Biochemist: The target is an AraC-type DNA-binding protein from Mucilaginibacter, with this sequence: MPKEILPVKTHTMEQLLAPLGITSQHKGLYVTSFNPSDVEVPILYPFRSDHFSFTLVHEGNFSINVGLLEYNVKKDNILLIAPNTVRQFLNVSPDCRLTSVIFTSAYLSATSIHTKNVEAFDFLSSQVSPLLVTGEKSMAPLTAILDIIESKIDICDELAFQDEVLLNLFTGFIYEVSALYKKQEKLGEIKGTRKEELTFRFLKILPQYFKEERSVQAYAAMLNITPKYLSQTVKEVTGKTAGEFIDEIVIMEAKVALNDPALTIAQVAAYLNFADQFFFSKFFKKQCGISPSKYRQTP

The starting minibinder is: SRLERLVKELAEAHIRDIVRQNGFAEPAYYALMADFPLVAIIQKRLRNIKTPERLLRNSTDPEVRKRARELIAELRRQ

A model of the two together, with the target as the first chain:
């Protein structure tokens, strides 16, 4: 098994924005409010990024895959996606109005939340749902902070101390979101049956082990249950078997890796711990209907 | 509108140029376009005439330069 971490290339925020003259003011924080229909992009492609994002929905809704799970994000919801998490937008309502908060790990580190208040930092790094469901009254303080940040981002070099002001406003925003997460946790963070809880535990460990463990039996052992009960439970909750999810995460990661032209098909196969390129290509073609080479040429 | 079309075209040319500069293949362009919050940031900035002027001064990509000139002309009519 290769020990090499082959980073699948992701676009960087800096590569896209620096040539436009955007970067000098904030060095890793961007806030923008927009209607996605005004952007007219091909939303059905999976991708990952090198940054964190919060998306606040003010009107309308969208659907998105975050990893292997689909989320419906609607008014007064907040979606958090960590760096390098595969995502794929599925559907966006015509009236959808969003505020996106995009920031680097370096910018987050500059807040010192991780040393001053570990509890407030944990929701960013933990295995919790990316979706916060809240209401208009809880959204109002967040929107107020973000409106101030958004208004200052374009002009902050014109006044002294504005980098510090932005960092403190962002820090306040993180604490406000953390408080909402903690409130949701108190009210029963996981709101499901025992079977739904087991299914989410399986889907959370799957990305950690899928390169080394491809059998339902291995995951069932990790969860202290039988393979039959695991697969039956996952199918009841999601409509797919545990085996199907194991295949799906391999395919999801394969598709993202294939977007990086610096990786050969053989390197992608090795990254995914296939015995060789031919086994990988056969598996991929069976799952996707086309070869990895054809997929790479066809967006 | 014509302005909206020109903004989108320059944004696409810019993203495609960045993809090529970094050795990414064509599928990487579509994956980047799917990150529509970043695309929205780019499009918003392109409506300020100084941004396409900066691209025209600094870019060596013919399509970026062509689209920047078109957008600058349209912005001056506004």
């Amino acid at each position: 098994m290769p020990k090499e971490i082959l980073p699948v290339k992701t676009h960087t925020m800096e590569q896209l924005l620096a040539p436009l003259g955007i970067t000098s003011q904030h060095k890793g924080l961007y806030v923008t409010s927009f209607n996605p229909s005004d952007v007219e992009v091909p939303i059905l492609y999976p991708f990952r990024s090198d940054h964190f994002s919060f998306t606040l929905v003010h009107e309308g809704n969208f659907s998105i895959n975050v990893g292997l799970l689909e989320y419906n994000v609607k008014k007064d919801n907040i979606l958090l996606i960590a760096p390098n998490t595969v995502r794929q937008f599925l559907n966006v309502s015509p009236d959808c109005r969003l505020t996106s908060v995009i920031f680097t790990s370096a910018y987050l580190s500059a807040t010192s939340i991780h040393t001053k208040n570990v509890e407030a930092f944990d929701f960013l790094s933990s295995q919790v749902s990316p979706l916060l469901v809240t209401g208009e009254k809880s959204m109002a303080p967040l929107t107020a902070i973000l409106d101030i940040i958004e208004s200052k981002i374009d002009i902050c070099d014109e006044l002294a101390f504005q980098d510090e002001v932005l960092l403190n406003l962002f820090t306040g925003f993180i604490y406000e979101v953390s408080a909402l997460y903690k409130k949701q946790e108190k009210l029963g963070e996981i709101k499901g049956t025992r079977k739904e809880e087991l299914t989410f535990r399986f889907l959370k460990i799957l990305p950690q082990y899928f390169k080394e463990e491809r059998s339902v039996q291995a995951y069932a052992a990790m969860l202290n249950i039988t393979p039959k009960y695991l697969s039956q439970t996952v199918k009841e909750v999601t409509g797919k078997t545990a085996g199907e999810f194991i295949d799906e995460i391999v395919i999801m990661e394969a598709k993202v890796a294939l977007n990086d032209p610096a990786l050969t098909i053989a390197q992608v196969a090795a990254y995914l711990n296939f015995a060789d390129q031919f086994f990988f290509s056969k598996f991929f073609k069976k799952q996707c209907g086309i070869s990895p080479s054809k997929y790479r040429q066809t967006p | 509108s014509r302005l909206e079309r020109l903004v989108k075209e320059l944004a696409e040319a810019h993203i495609r140029d960045i993809v090529r500069q970094n050795g990414f293949a064509e599928p990487a362009y579509y994956a980047l376009m799917a990150d529509f919050p970043l695309v929205a940031i780019i499009q918003k900035r392109l409506r300020n005439i100084k941004t396409p002027e900066r691209l025209l001064r600094n870019s060596t990509d013919p399509e970026v330069r062509k689209r920047a000139r078109e957008l600058i002309a349209e912005l001056r009519r506004q």

All structures and outcomes here are computed rather than measured.

Is F36L with L46F an upgrade over the starting binder?

Structural biologist: Both sit in helix 3. F36 rests against target F34, P36, V41, I43, F89 and V92, while L46 only grazes target L20. Yes, the pair is a predicted upgrade and becomes the running best. L36 fits against target F34, V39, V41 and F89, and F46 makes fuller contact with target L20. Better hydrophobic fit is plausible, but neither substitution can take sole credit.

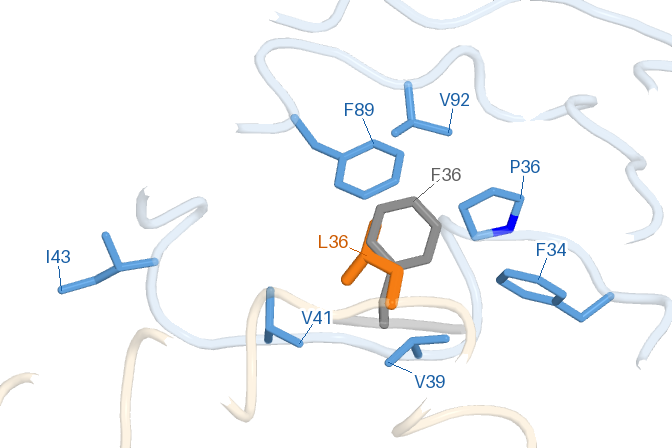
Binder F36L near target F34, V39, V41 and F89, with the old side chain gray, the new one orange and target residues blue. Each close-up shows one of several predicted models, with close polar atoms joined by dashes; the description keeps to bonds found in a majority of the models.

Biochemist: What's the binding outcome of I42V with L55M?

Structural biologist: I42 in helix 3 touches target L17 and L20, and L55 in helix 4 also meets L20. The prediction is a reduction, so both stay as they were. V42 trades target L17 for L16, and both new residues still touch L20. Valine may fill this leucine patch less well, though methionine could contribute to the loss.

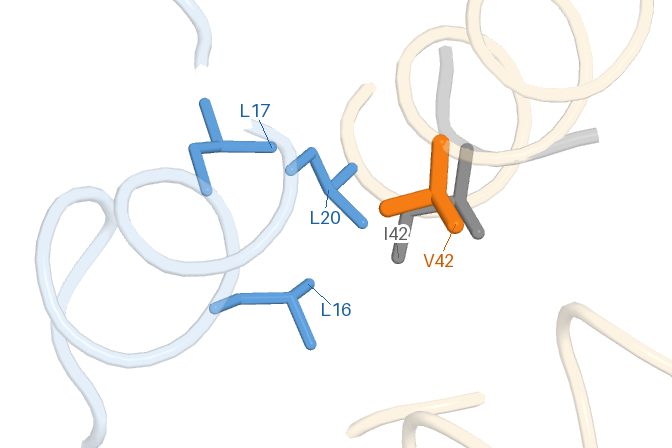
Binder I42V beside target L16, L17 and L20.

Biochemist: With P27H and Y30A, would the binder hold on more firmly?

Structural biologist: In helix 2, P27 meets target Y45 and R296, while Y30 lies across target P42, I43, Y45 and P299. No, it is predicted to hold less firmly. H27 adds a hydrogen bond to target N259, but A30 reaches only target Y45. Losing the ring's broad contact probably outweighs the new bond.

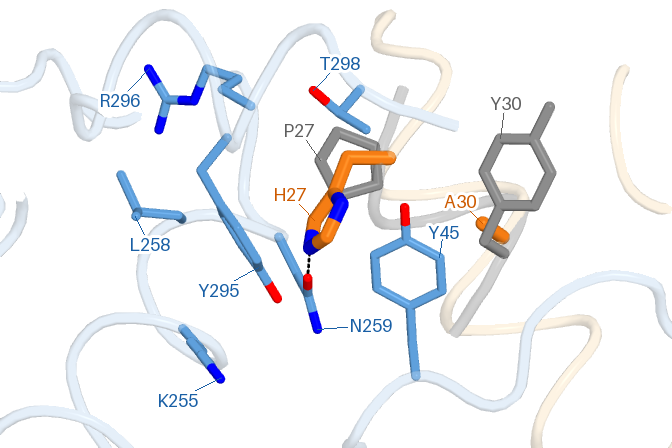
Binder P27H and Y30A, with target residues including Y45, N259 and R296.

Biochemist: Would L38A help or hurt the interaction?

Structural biologist: L38 in helix 3 nestles among target M13, L16 and L17. Neither, really, in the prediction, so leucine stays. Alanine keeps only the M13 contact, which suggests the others are dispensable here.

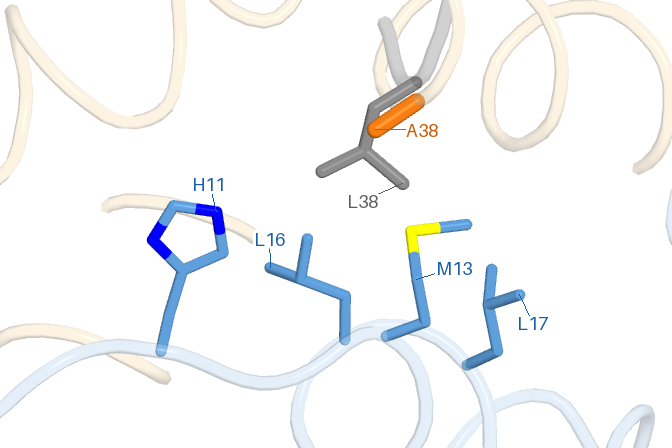
Binder L38A near target M13, L16 and L17.

Biochemist: Is L32I an upgrade over the running best?

Structural biologist: L32 in helix 2 contacts target H11 and L16. Yes, it's a computed upgrade, and it joins F36L and L46F in the running best. Isoleucine has the same partners, but nearby, binder N22 gains a backbone hydrogen bond to target K9, and binder F24 and A25 gain contacts with target T10 and N259, respectively. The different branching may seat the neighboring loop better.

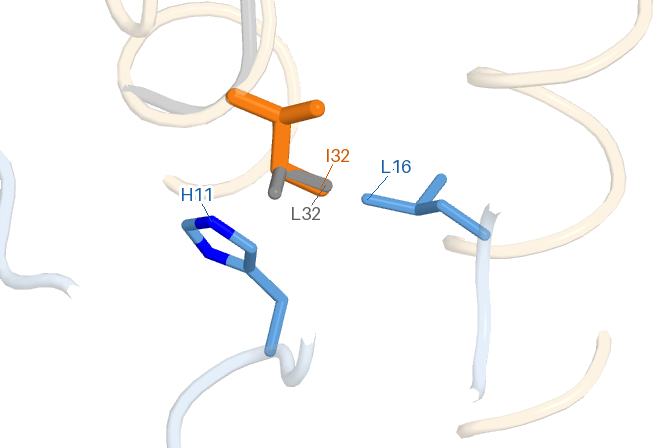
Binder L32I beside target H11 and L16.

Biochemist: What does E26P do to binding?

Structural biologist: E26, at the start of helix 2, just brushes target R296. No meaningful shift is predicted, and it isn't kept. Proline merely skims target R296 through P299. It is often tolerated where a helix begins, and this position probably contributes little.

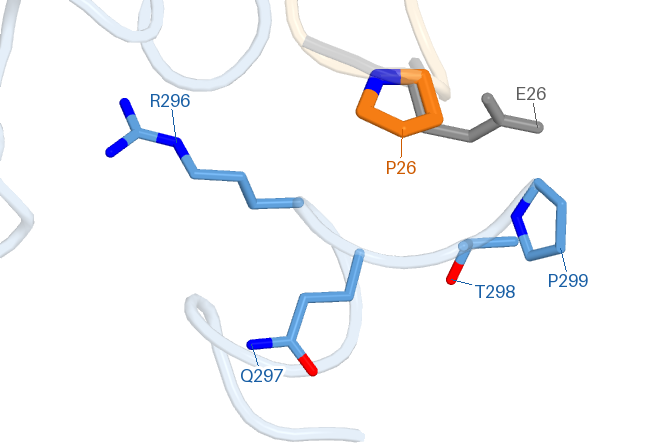
Binder E26P near target R296, Q297, T298 and P299.

Biochemist: Would A25W with I32Y give a firmer hold?

Structural biologist: Loop residue A25 touches target N259 and P261, with a backbone-to-backbone hydrogen bond to N259. I32 meets target H11 and L16. No, the modelled hold is less firm. W25 loses the N259 bond, instead bonding to the backbone of target L258 and touching P261 and R296. Y32 adds a hydrogen bond to target Q15, while binder N22 loses its bonds to target K9 and Q15. Either large ring might unsettle the loop region.

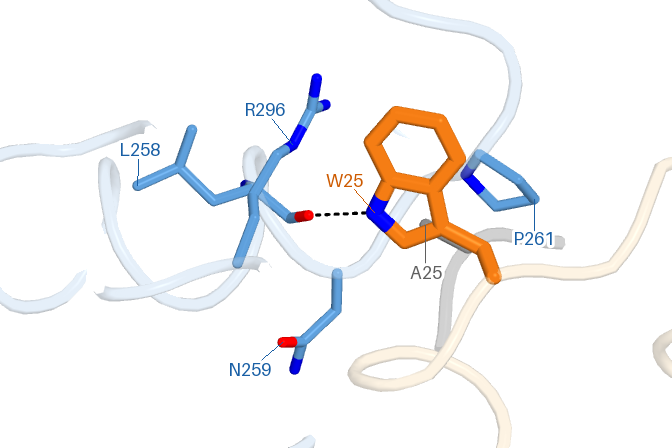
Binder A25W among target L258, N259, P261 and R296.

Biochemist: Would I18F with A34S help or hurt?

Structural biologist: I18 in helix 1 lies against target Q15 and L16, and A34 in helix 2 against target Y45 and F47. Neither, by the prediction, so the running best stands. F18 adds target H11, while S34 adds target L44 and hydrogen bonds to the backbone of I43 and Y45. Binder N22 loses its bond to target Q15, so gains and losses may cancel.

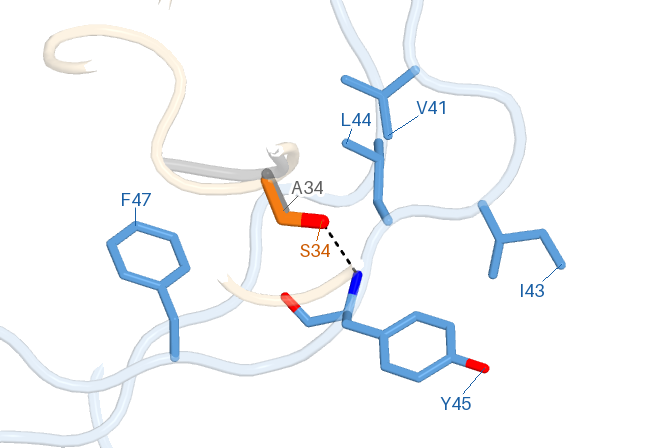
Binder A34S beside target I43, L44, Y45 and F47.

Biochemist: Is I15Y an upgrade?

Structural biologist: I15 in helix 1 hardly reaches target L16. No, it's a predicted sideways move and isn't carried forward. Tyrosine does settle against L16, but that extra contact apparently adds little.

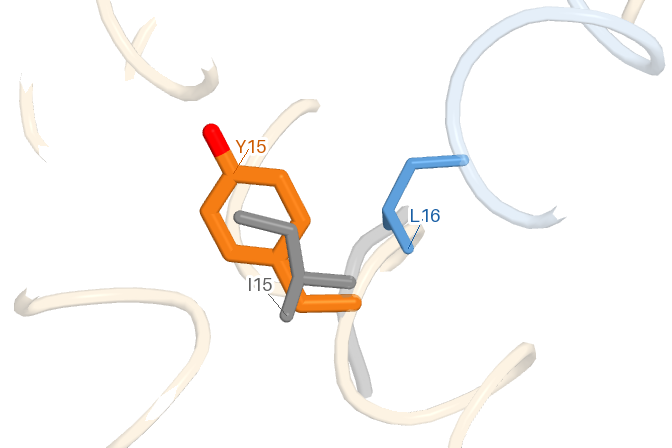
Binder I15Y next to target L16.

Biochemist: What's the outcome of I42V alone?

Structural biologist: In the running best, I42 spans target L16, L17 and L20. Predicted binding is reduced. Valine reaches only L20, which supports the idea that this patch needs the longer side chain.

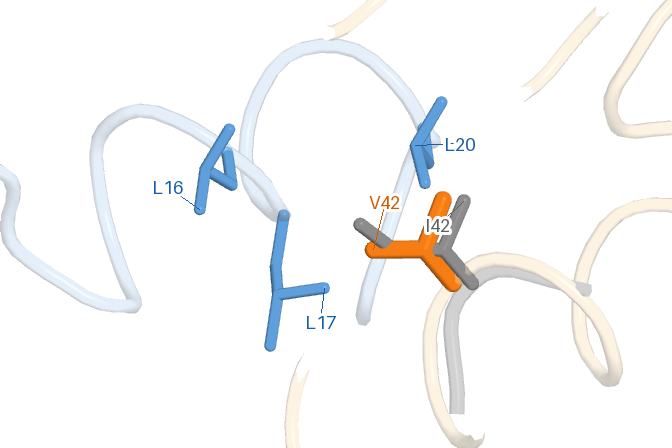
Binder I42V with target L16, L17 and L20.

Biochemist: With K44L, would the binder grip more firmly?

Structural biologist: K44 in helix 3 forms salt bridges with target E150 and D154. No, it is expected to grip about as firmly as before, and lysine stays. Leucine gives up the bridges and only grazes target T32. Perhaps those charges are nearly as well satisfied by water.

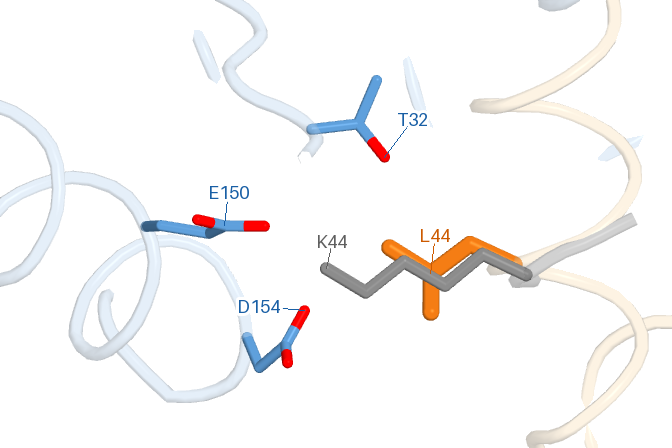
Binder K44L near target T32, E150 and D154.

Biochemist: Would L38K with R54K help or hurt?

Structural biologist: L38 contacts target M13, L16 and L17. R54 in helix 4 lies against target L20 and G21 and hydrogen bonds to the backbone of P19. The pair is predicted to hurt badly. K38 loses target L17 but bonds to H11, S49 and H51, while K54 loses the P19 bond. Burying a charge in hydrophobic surroundings probably costs more than the new bonds repay, although R54K may share the blame.

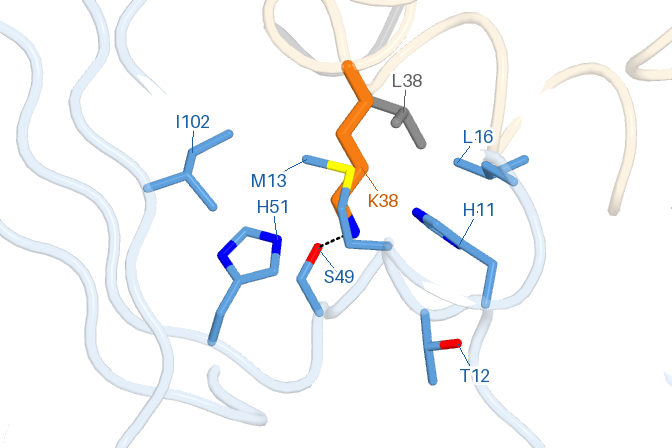
Binder L38K among target H11, M13, L16, S49 and H51.

Biochemist: Is K8R with A34S an upgrade?

Structural biologist: K8 in helix 1 makes a salt bridge with target E40 and a hydrogen bond to the backbone of D38. A34 touches target Y45 and F47. No, it's computed as a sideways move, and neither is kept. Arginine preserves the bridge but not the D38 bond. Serine again bonds to the backbone of target I43 and Y45, possibly just replacing bonds to water.

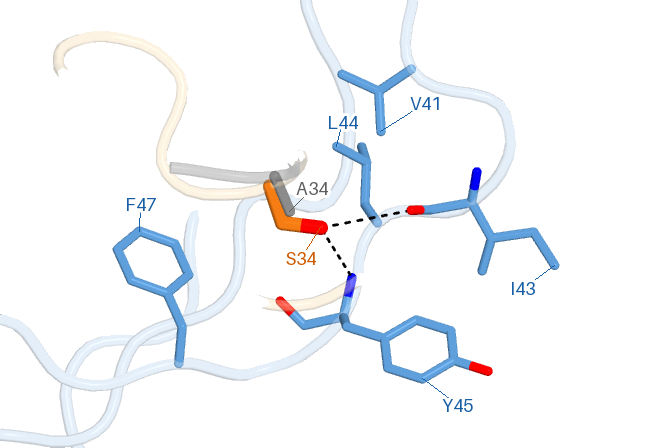
Binder A34S near target V41, I43, L44, Y45 and F47.

Biochemist: What's the binding outcome of A34F with T51L?

Structural biologist: A34 sits against target Y45 and F47, and T51 in helix 4 against target L20. A large reduction is predicted. The new phenylalanine contacts target V41, I43, L44 and F47, L51 scarcely reaches L20, and binder K8 loses its salt bridge. The ring may be too bulky and shift the binder, though the pairing leaves its share uncertain.

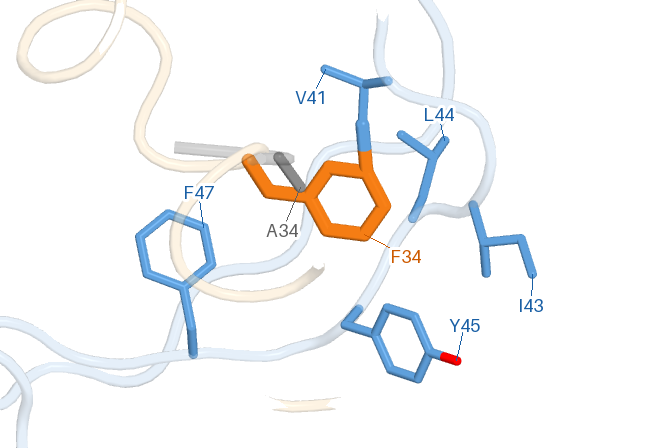
Binder A34F among target V41, I43, L44, Y45 and F47.

Biochemist: Would L38P make the binder hold more firmly?

Structural biologist: That is the helix 3 leucine touching target M13, L16 and L17. No, the predicted hold is far less firm. Proline retains M13 and L16, but binder Y30, A31 and A34 lose contacts. Since alanine is tolerated here, backbone distortion is a likelier cause than smaller size.

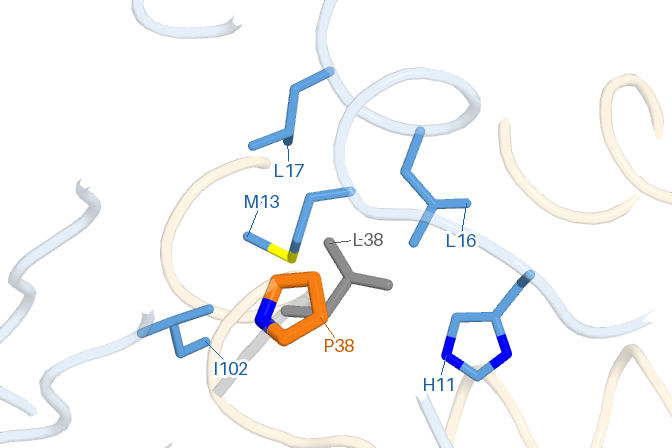
Binder L38P near target M13, L16 and L17.

Biochemist: Would A31F help or hurt?

Structural biologist: A31 in helix 2 is tucked against target Y45 and F47. It is predicted to hurt. Phenylalanine leaves Y45 and touches target T10, H11, P46 and F47, while binder N22 and A25 lose their backbone hydrogen bonds to the target. The ring probably crowds the loop region out of place.

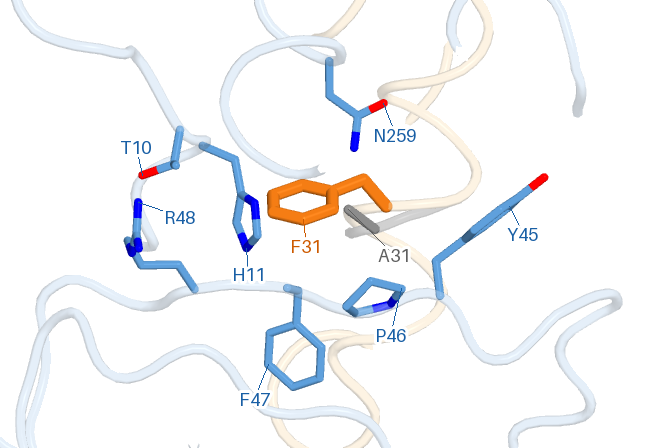
Binder A31F among target T10, H11, Y45, P46 and F47.

Biochemist: Is I42T an upgrade over the running best?

Structural biologist: I42 covers target L16, L17 and L20. No, it's a predicted downgrade. Threonine keeps only L20. Like valine, it seems too short, and its hydroxyl is a poor match for leucines.

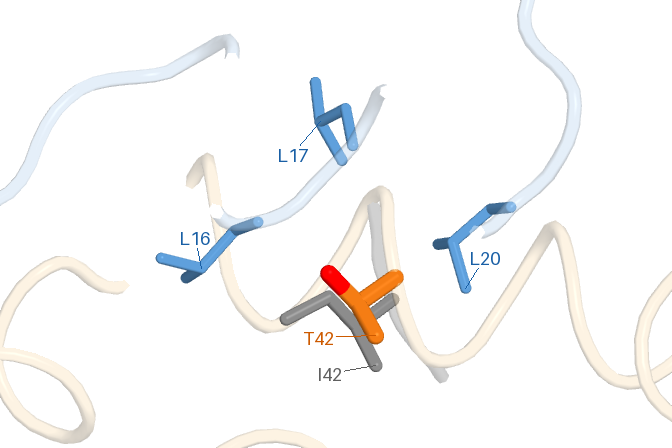
Binder I42T beside target L16, L17 and L20.

Biochemist: Which design ranks best overall?

Structural biologist: The one carrying L32I, F36L and L46F, which is predicted to bind far better than the start and has a confidently modelled interface: SRLERLVKELAEAHIRDIVRQNGFAEPAYYAIMADLPLVAIIQKRFRNIKTPERLLRNSTDPEVRKRARELIAELRRQ

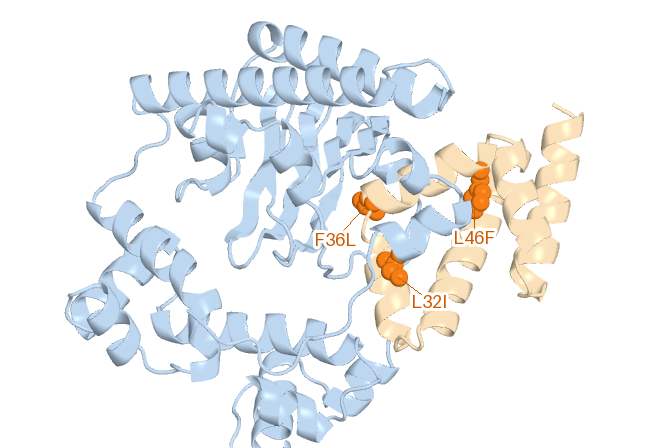
The whole final complex, with the target pale blue, the binder pale orange and the side chains changed by L32I, F36L and L46F as orange spheres.

Biochemist: So what does this target want from a binder?

Structural biologist: The predictions favor well-fitted hydrophobic side chains on binder helices 2 and 3. Isoleucine suits position 42, against target L16, L17 and L20, and position 32, against target H11 and L16. Binder L36 and F46 are favored as a pair, facing the target's F34 patch and L20, respectively.

Around target Y45 and F47, they favor small residues at binder positions 31 and 34 and probably an aromatic ring at 30. The backbone hydrogen bonds of binder N22 and A25 also seem worth preserving, whereas the K44 salt bridges and extra hydrogen bonds at 34 bring little predicted benefit.

Binder position 38 accepts leucine or alanine, but the predictions argue against proline and probably a charge there. They also disfavor shortening 42 or putting a large ring at 31 and, on the less certain evidence of paired substitutions, large rings at 25, 32 or 34.